Designing a minibinder for the leucine-responsive regulatory protein

A glutamate stands out on the exposed edge of a sheet in the leucine-responsive regulatory protein from Ruminobacter, placing a negative charge beside a helix and a patch of nonpolar side chains. This is the site for an 83-residue minibinder. Every structure here is computed, and every verdict on binding comes from assessing those models rather than from measurement.

Target sequence: MDKNMDSVRGLDFGRGGRHVKAPDETDLKILSELRNNGRISNVDLSKKIGLSPTPCLERVRSLENSGYITGYTAKLNYSLLGQSVLFLVMVKFDRRVPGAVESFRSFVNGNSRIFGCMFITGAFDCVLKVRVGDVDEYSGFLRSELSAQPGIAEIQSSVVLDSIE

Starting binder: MERVRGAEGRAAVRAAIQRGEPITAVARRNERGERVYGLAARDPERDVEYEAPPADPRSSLRVLLKAARGEPVPDAELENFLD

The two are predicted to dock like this:
Amino acid sequence: MDKNMDSVRGLDFGRGGRHVKAPDETDLKILSELRNNGRISNVDLSKKIGLSPTPCLERVRSLENSGYITGYTAKLNYSLLGQSVLFLVMVKFDRRVPGAVESFRSFVNGNSRIFGCMFITGAFDCVLKVRVGDVDEYSGFLRSELSAQPGIAEIQSSVVLDSIE
Amino acid sequence: MERVRGAEGRAAVRAAIQRGEPITAVARRNERGERVYGLAARDPERDVEYEAPPADPRSSLRVLLKAARGEPVPDAELENFLD
């Protein structure tokens, strides 16, 4: 496999940039299997999709190099890790405060309690997923960390009761 | 959306808690630019948000967590929150 084949190819959508191959049916099956089990062995994956192991591996690496697979992660039992309370946090910025969003991006990236950040349209500008062990920890996070960020006009916090995956 | 505070806001938030209806914790700036914390209950049919007056974040969040878990909220906690 030649990883240097990330170079620009002939199909140009006006940017002169990197060619990204569309996934075929086999690639979509690989993506589906890996979405369900990212730790599946290449041998077991190849059997499921009907390829021998070498062409299966080449396809997986191509999907990774092309950016269709952006990473792998573990699902964690946060209750056992002392982070049993999940908050969904809506944030509204004061648009007249310059640099608030940039400062906020840095805050989010450096904060281990924040497990997701989505910028959205509507009445609020951003949604965070925040995990803590108890109300005292969230109170400290809210008052001393999140509310201290420049240009935050409003924060609304909801306790997540259940998640359906 | 209309925001309703004061006695009406306090009564609506207290009633939502007693009925087990959805509530959120709010942190916002008041007219003097001070950060204030409290609870809110939304009536989506009327596009209105009722807000209980400022309370400390710990008291507000404790009430929120108990309500979310279906646990009783003692009157003393409601009174501190709904002053």

That glutamate is target E154. The binder's second strand pairs with the target backbone from A153 to S157, and its second helix lies across target V135, Y138, S139 and V159. Each variant is compared with the baseline, the best design so far. Substitutions are always in the binder.

Does L to M at position 64, where the helical leucine rests against target V159, impair predicted binding?

Prediction: No; binding is left intact, and the baseline stands. Methionine keeps V159 and reaches target F87, while binder A68 loses V159. One flexible nonpolar side chain appears to serve about as well as the other.

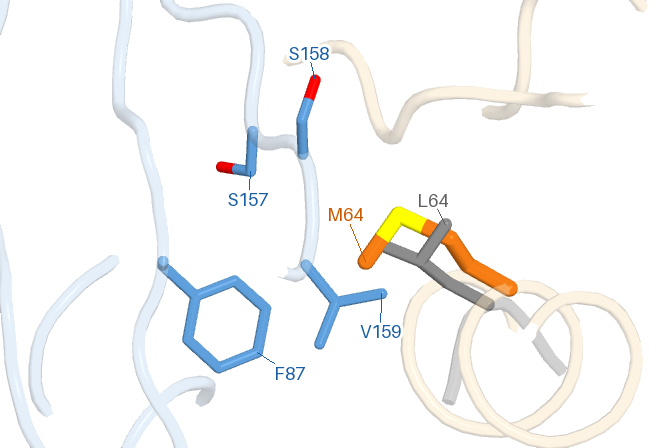
L to M at position 64 near target F87 and V159, with the old side chain gray, the new one orange and target residues blue. Each close-up shows one of several predicted models, with close polar atoms joined by dashes; the discussion ignores those that don't recur across predictions.

Do R to Q at position 28 and R to Q at position 35 leave predicted affinity intact? R28, on the second strand, lies against target E154; R35, on the third, hydrogen bonds to the backbone of target S147 and I152.

Prediction: No, affinity drops, and neither is kept. Q28 still meets E154, but Q35 merely touches S147. The lost hydrogen bonds or the reduced positive charge near E154 could be responsible.

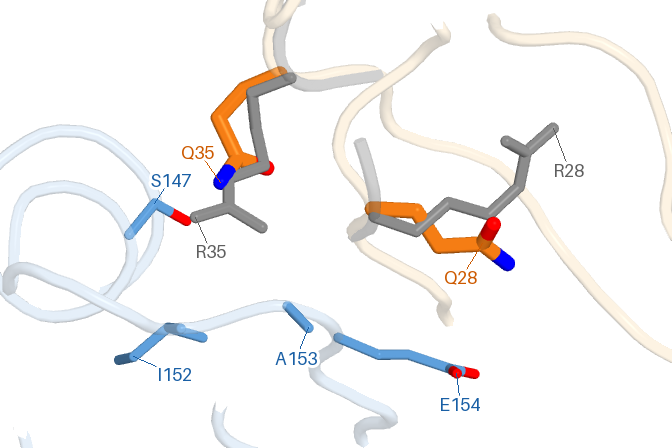
R to Q at positions 28 and 35, with target S147, I152 and E154.

Suppose R to I at position 28 and R to K at position 35 were present, replacing those same arginines beside target E154, S147 and I152. Would this be a poorer binder in the model?

Prediction: Yes, a far poorer one, and both are discarded. No reliable bound arrangement emerges. Lysine keeps the charge but lacks arginine's broad hydrogen-bonding tip, though the isoleucine could equally be at fault.

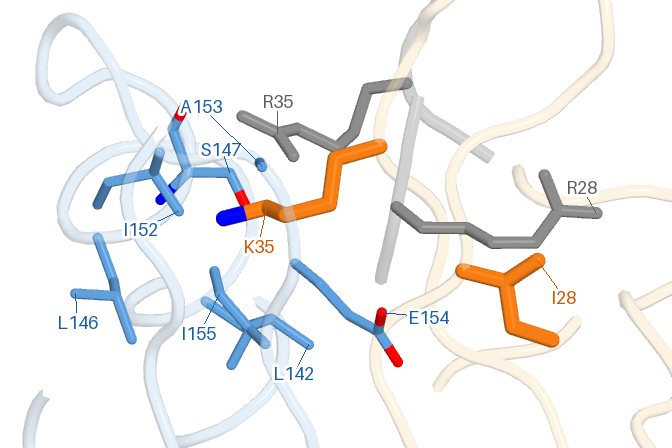
R to I at position 28 and R to K at position 35, laid onto the earlier design's pose near target S147, I152 and E154.

If you tried L to H at position 64, the leucine against target V159, what outcome for binding would you anticipate?

Prediction: A steep decline, so leucine stays. The model cannot place the binder with confidence. A rigid, polar ring probably suits this greasy spot much less than leucine or methionine does.

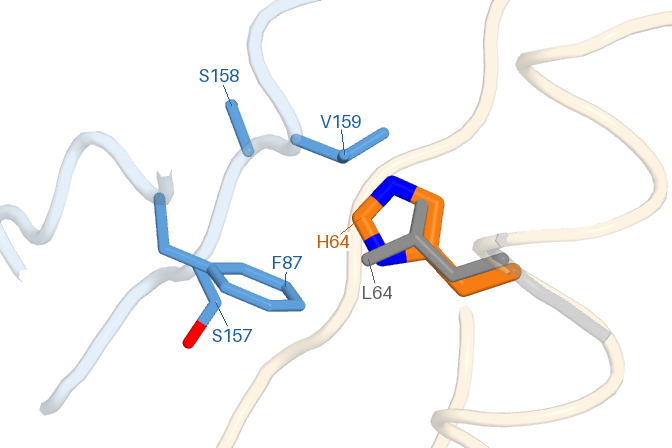
L to H at position 64, with target F87 and V159.

Do R to W at position 35 and E to Q at position 49 impair predicted binding? R35 bonds to the target backbone at S147 and I152. E49, on the fourth strand, hydrogen bonds to target Q156 and sits near the like charge of E154.

Prediction: No, they improve binding, and both enter the baseline. W35 keeps the S147 bond and spreads over S147, I152, A153 and I155, while Q49 holds Q156 without a charge. Broader nonpolar contact and relief of repulsion are both plausible, and the credit cannot be divided.

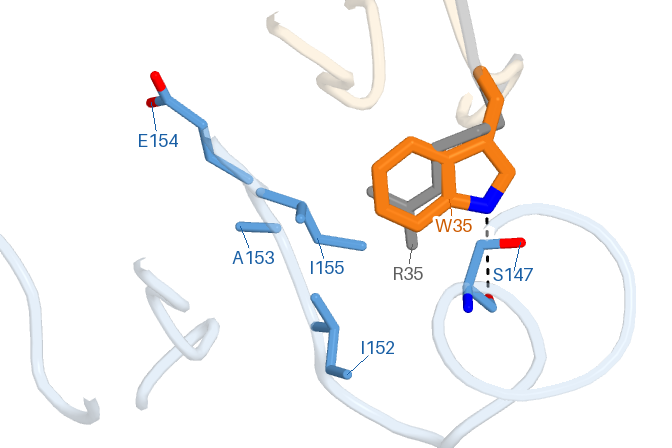
R to W at position 35, with target S147, I152, A153 and I155.

Does L to H at position 65, whose helical leucine touches target V135 and V159 in the new baseline, leave predicted affinity intact?

Prediction: Yes, affinity is intact, but without a gain the baseline is unchanged. Histidine keeps V135 and gives up V159. This position may be more exposed than 64, letting water reach a polar ring.

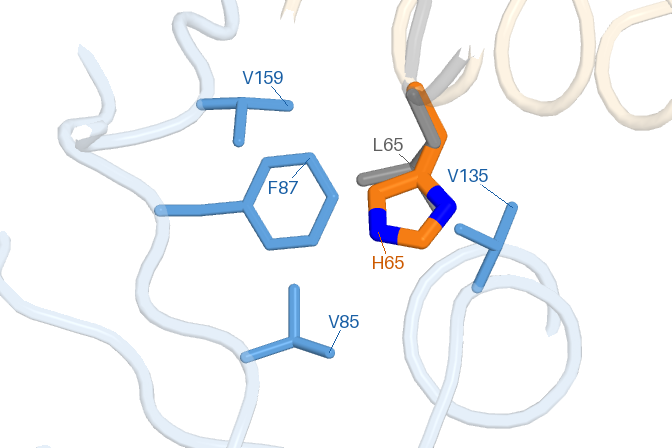
L to H at position 65, with target V135 and V159.

Suppose R to Q at position 62 were present, replacing a helical arginine that touches target V135 and forms a salt bridge with D136. Would this be a poorer binder in the model?

Prediction: No, about as good as before, and arginine remains. Glutamine keeps V135 but loses the salt bridge. That pairing seems dispensable, perhaps because binder R58 also engages D136.

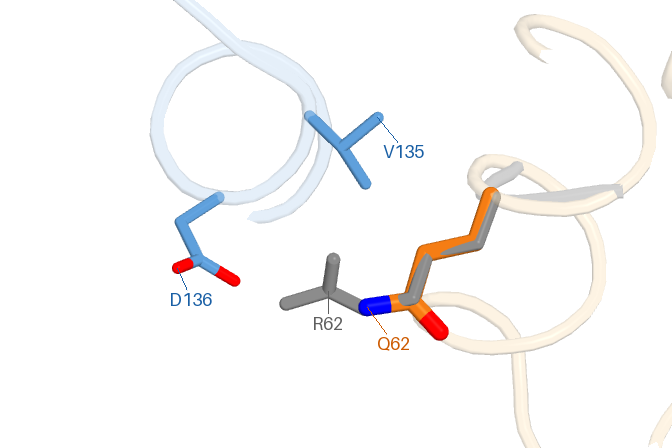
R to Q at position 62, with target V135 and D136.

If you tried A to T at position 25, where the strand backbone hydrogen bonds to that of target S157, what outcome for binding would you anticipate?

Prediction: A decline, so threonine is not adopted. It keeps the backbone bond and even adds a side-chain bond to S157, while binder L61 gains target F87 and binder Y37 loses target R143. Burying a hydroxyl may cost more than its new bond repays.

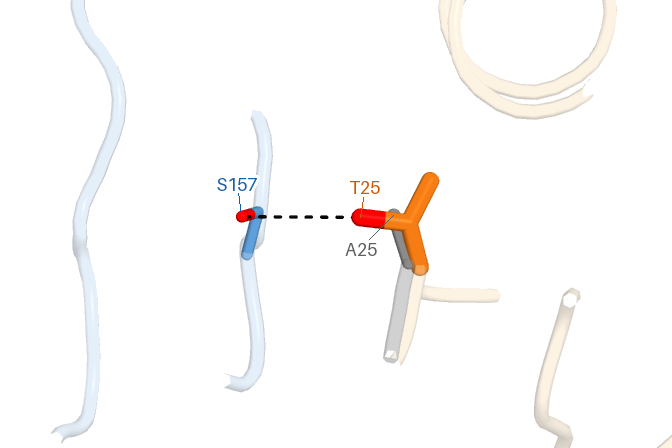
A to T at position 25, with target S157.

Does R to Q at position 29 impair predicted binding? This arginine, on the second strand, hydrogen bonds to the backbone of target I152 and pairs its own backbone with A153.

Prediction: No; binding is left intact, and the baseline holds. Glutamine only grazes those residues, suggesting that this end of the strand pairing contributes little.

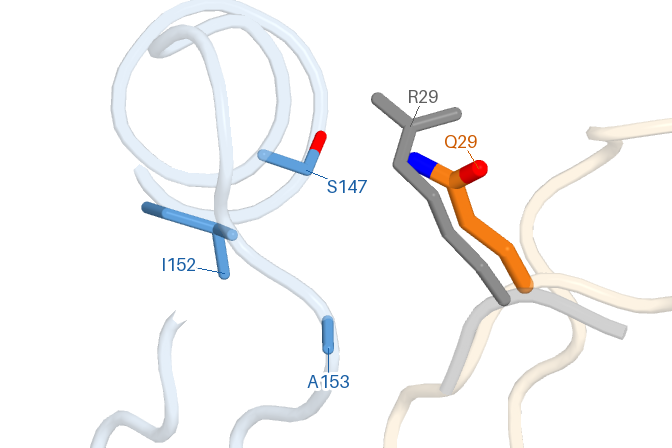
R to Q at position 29, with target I152 and A153.

Does A to L at position 25, the alanine paired with the backbone of target S157, leave predicted affinity intact?

Prediction: No, affinity actually increases, and L25 joins the baseline. The backbone bond persists and binder L61 gains target F87, but threonine brought that contact too. The contacts alone do not explain the gain; leucine may fill nonpolar space that a hydroxyl suits poorly.

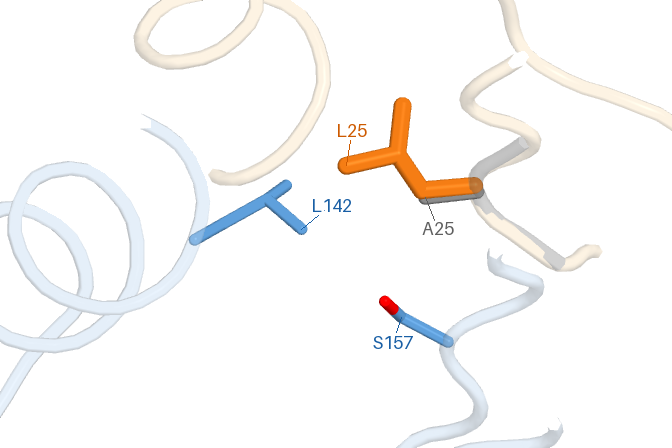
A to L at position 25, with target L142 and S157.

Suppose L to F at position 25 and L to I at position 61 were present. L25 pairs with target S157, and helical L61 nestles among target F87, V135, Y138 and S139. Would this be a poorer binder in the model?

Prediction: No, about as good as before, and both leucines stay. F25 keeps the backbone bond and presses against L142 and S157. I61 retains only V135 and Y138, while binder L65 picks up F87. Gains and losses may cancel.

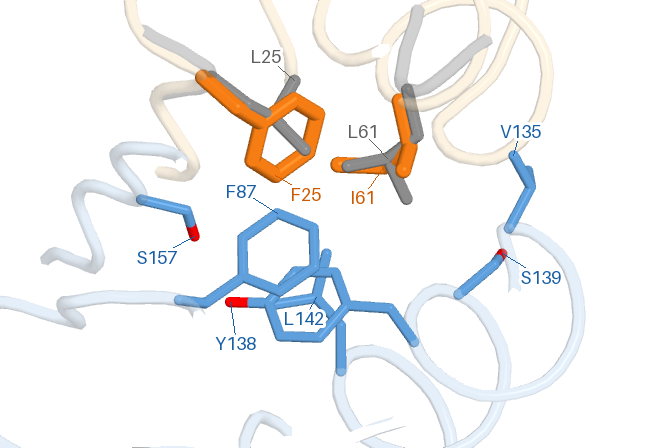
L to F at position 25 and L to I at position 61, with target F87, Y138, L142 and S157.

If you tried P to A at position 57, where a proline in the second helix leans on target R143, what outcome for binding would you anticipate?

Prediction: An improvement, and A57 is carried forward. Alanine still touches R143, while binder R28 loses a salt bridge to target E154 and binder R29 its backbone bond to A153. These changes do not account for the result; removing proline's backbone constraint may let the helix settle better.

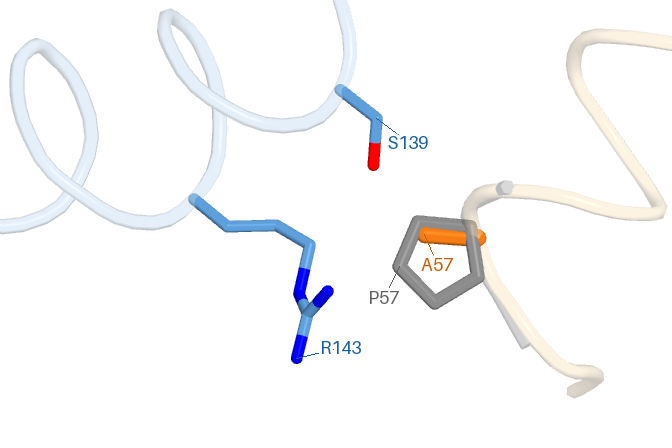
P to A at position 57, with target S139 and R143.

Does L to H at position 64 impair predicted binding in this baseline, where the leucine still meets target V159?

Prediction: Yes, binding is severely impaired, and leucine is retained. Histidine contacts S158 and V159, but binder T24, V26 and A68 lose their contacts with target S158, E154 and V159, respectively. The polar ring seems to unsettle the fit along the strand.

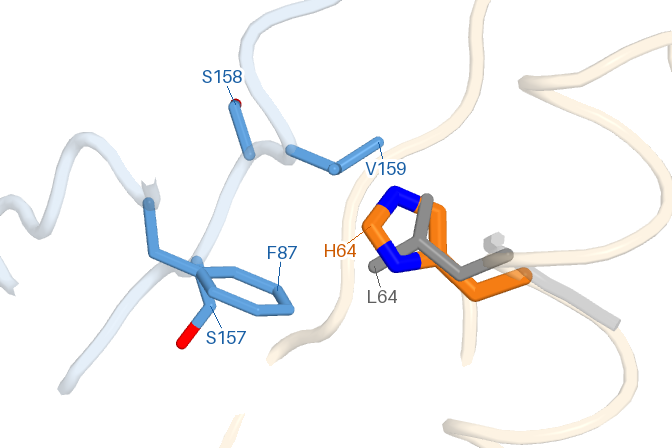
L to H at position 64, with target S158 and V159.

Do Y to E at position 37 and A to Y at position 68 leave predicted affinity intact? Y37, on the third strand, covers target L142 and R143, and helical A68 touches target V159.

Prediction: No, affinity drops sharply, and neither is kept. E37 forms a salt bridge with R143 but abandons L142. Y68 leaves V159 for target L161 and D162, hydrogen bonding to the latter, and binder L61 loses target Y138. The new polar bonds apparently cannot replace the lost packing, though either substitution could be the main cause.

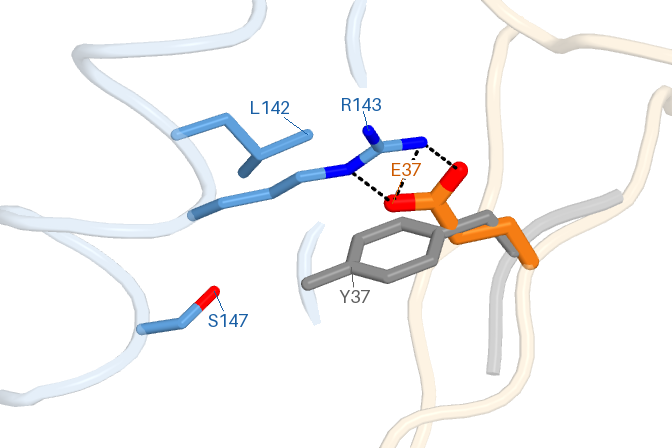
Y to E at position 37, with target L142 and R143.

Suppose W to Q at position 35 and Q to Y at position 49 were present. W35 bonds to target S147 and covers I152, A153 and I155, while Q49 by now only brushes target Q156. Would this be a poorer binder in the model?

Prediction: Yes, a poorer one, so the baseline stays. Y49 rests on Q156 and hydrogen bonds to it, but Q35 touches only S147. Both variants with Q35 fare worse, which points toward that position, although neither isolates it.

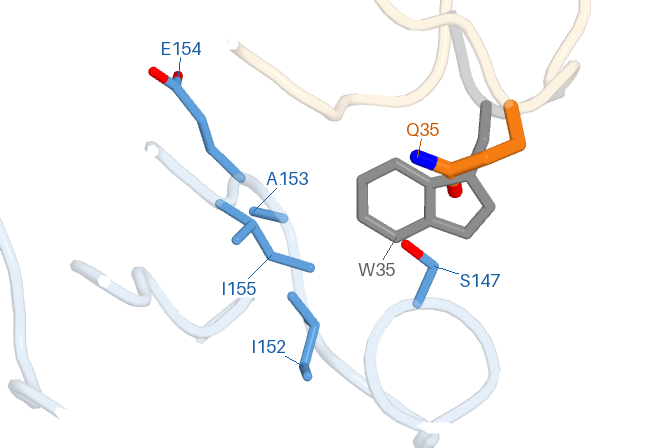
W to Q at position 35, with target S147, I152, A153 and I155.

If you tried F to M at position 81, a third-helix residue with no lasting target contact, what outcome for binding would you anticipate?

Prediction: Essentially no change, and phenylalanine remains. Methionine makes no lasting contact either, which probably explains the indifference.

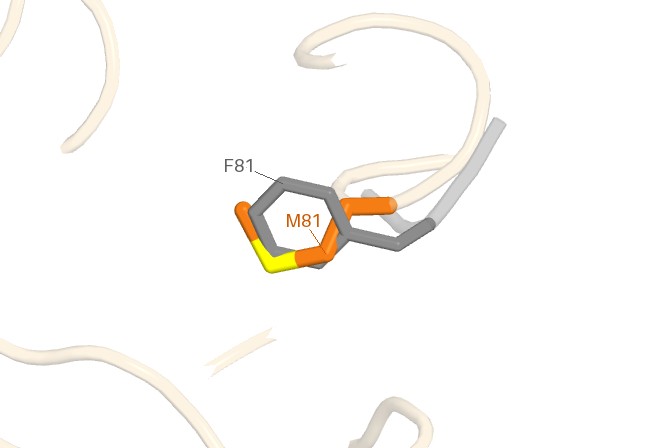
F to M at position 81, with no target residue close enough to be drawn.

The best design carries A to L at position 25, R to W at position 35, E to Q at position 49 and P to A at position 57. It is predicted to bind far better than the starting design, with a confidently modelled interface.

Final binder: MERVRGAEGRAAVRAAIQRGEPITLVARRNERGEWVYGLAARDPERDVQYEAPPADARSSLRVLLKAARGEPVPDAELENFLD

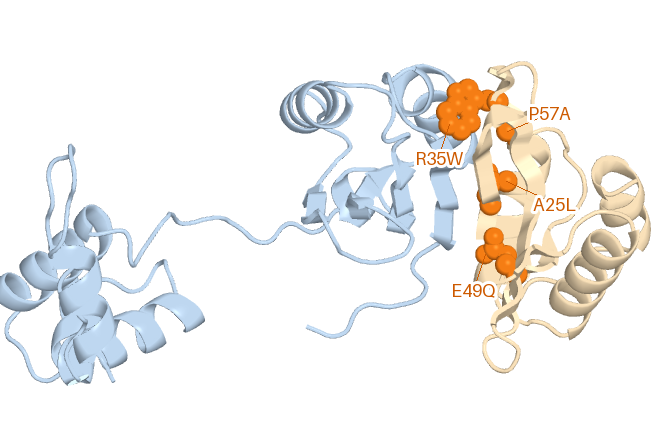
The final complex, with the target pale blue, the binder pale orange and side chains that differ from the start as orange spheres.

What does this target want from a binder? The predictions favor a strand whose backbone pairs with target S157 and I155 through binder positions 25 and 27, with leucine at 25 rather than alanine or threonine. They favor tryptophan at 35, bonding to target S147 and covering I152, A153 and I155, together with a neutral residue at 49 near E154. The preferred design keeps tyrosine at 37 over target L142 and R143, and salt bridges from binder R3 to target E154 and binder R58 to target D136.

Along the helix, the predictions favor alanine over proline at 57, nonpolar bulk at 61 against target F87 and Y138, and leucine or methionine at 64 against V159, with a small residue at 68 nearby. Positions 29, 62, 65 and 81 tolerate the substitutions tried. The models argue against histidine at 64, against glutamine or lysine at 35 in the combinations tried, and against giving up nonpolar packing for an extra hydrogen bond or salt bridge.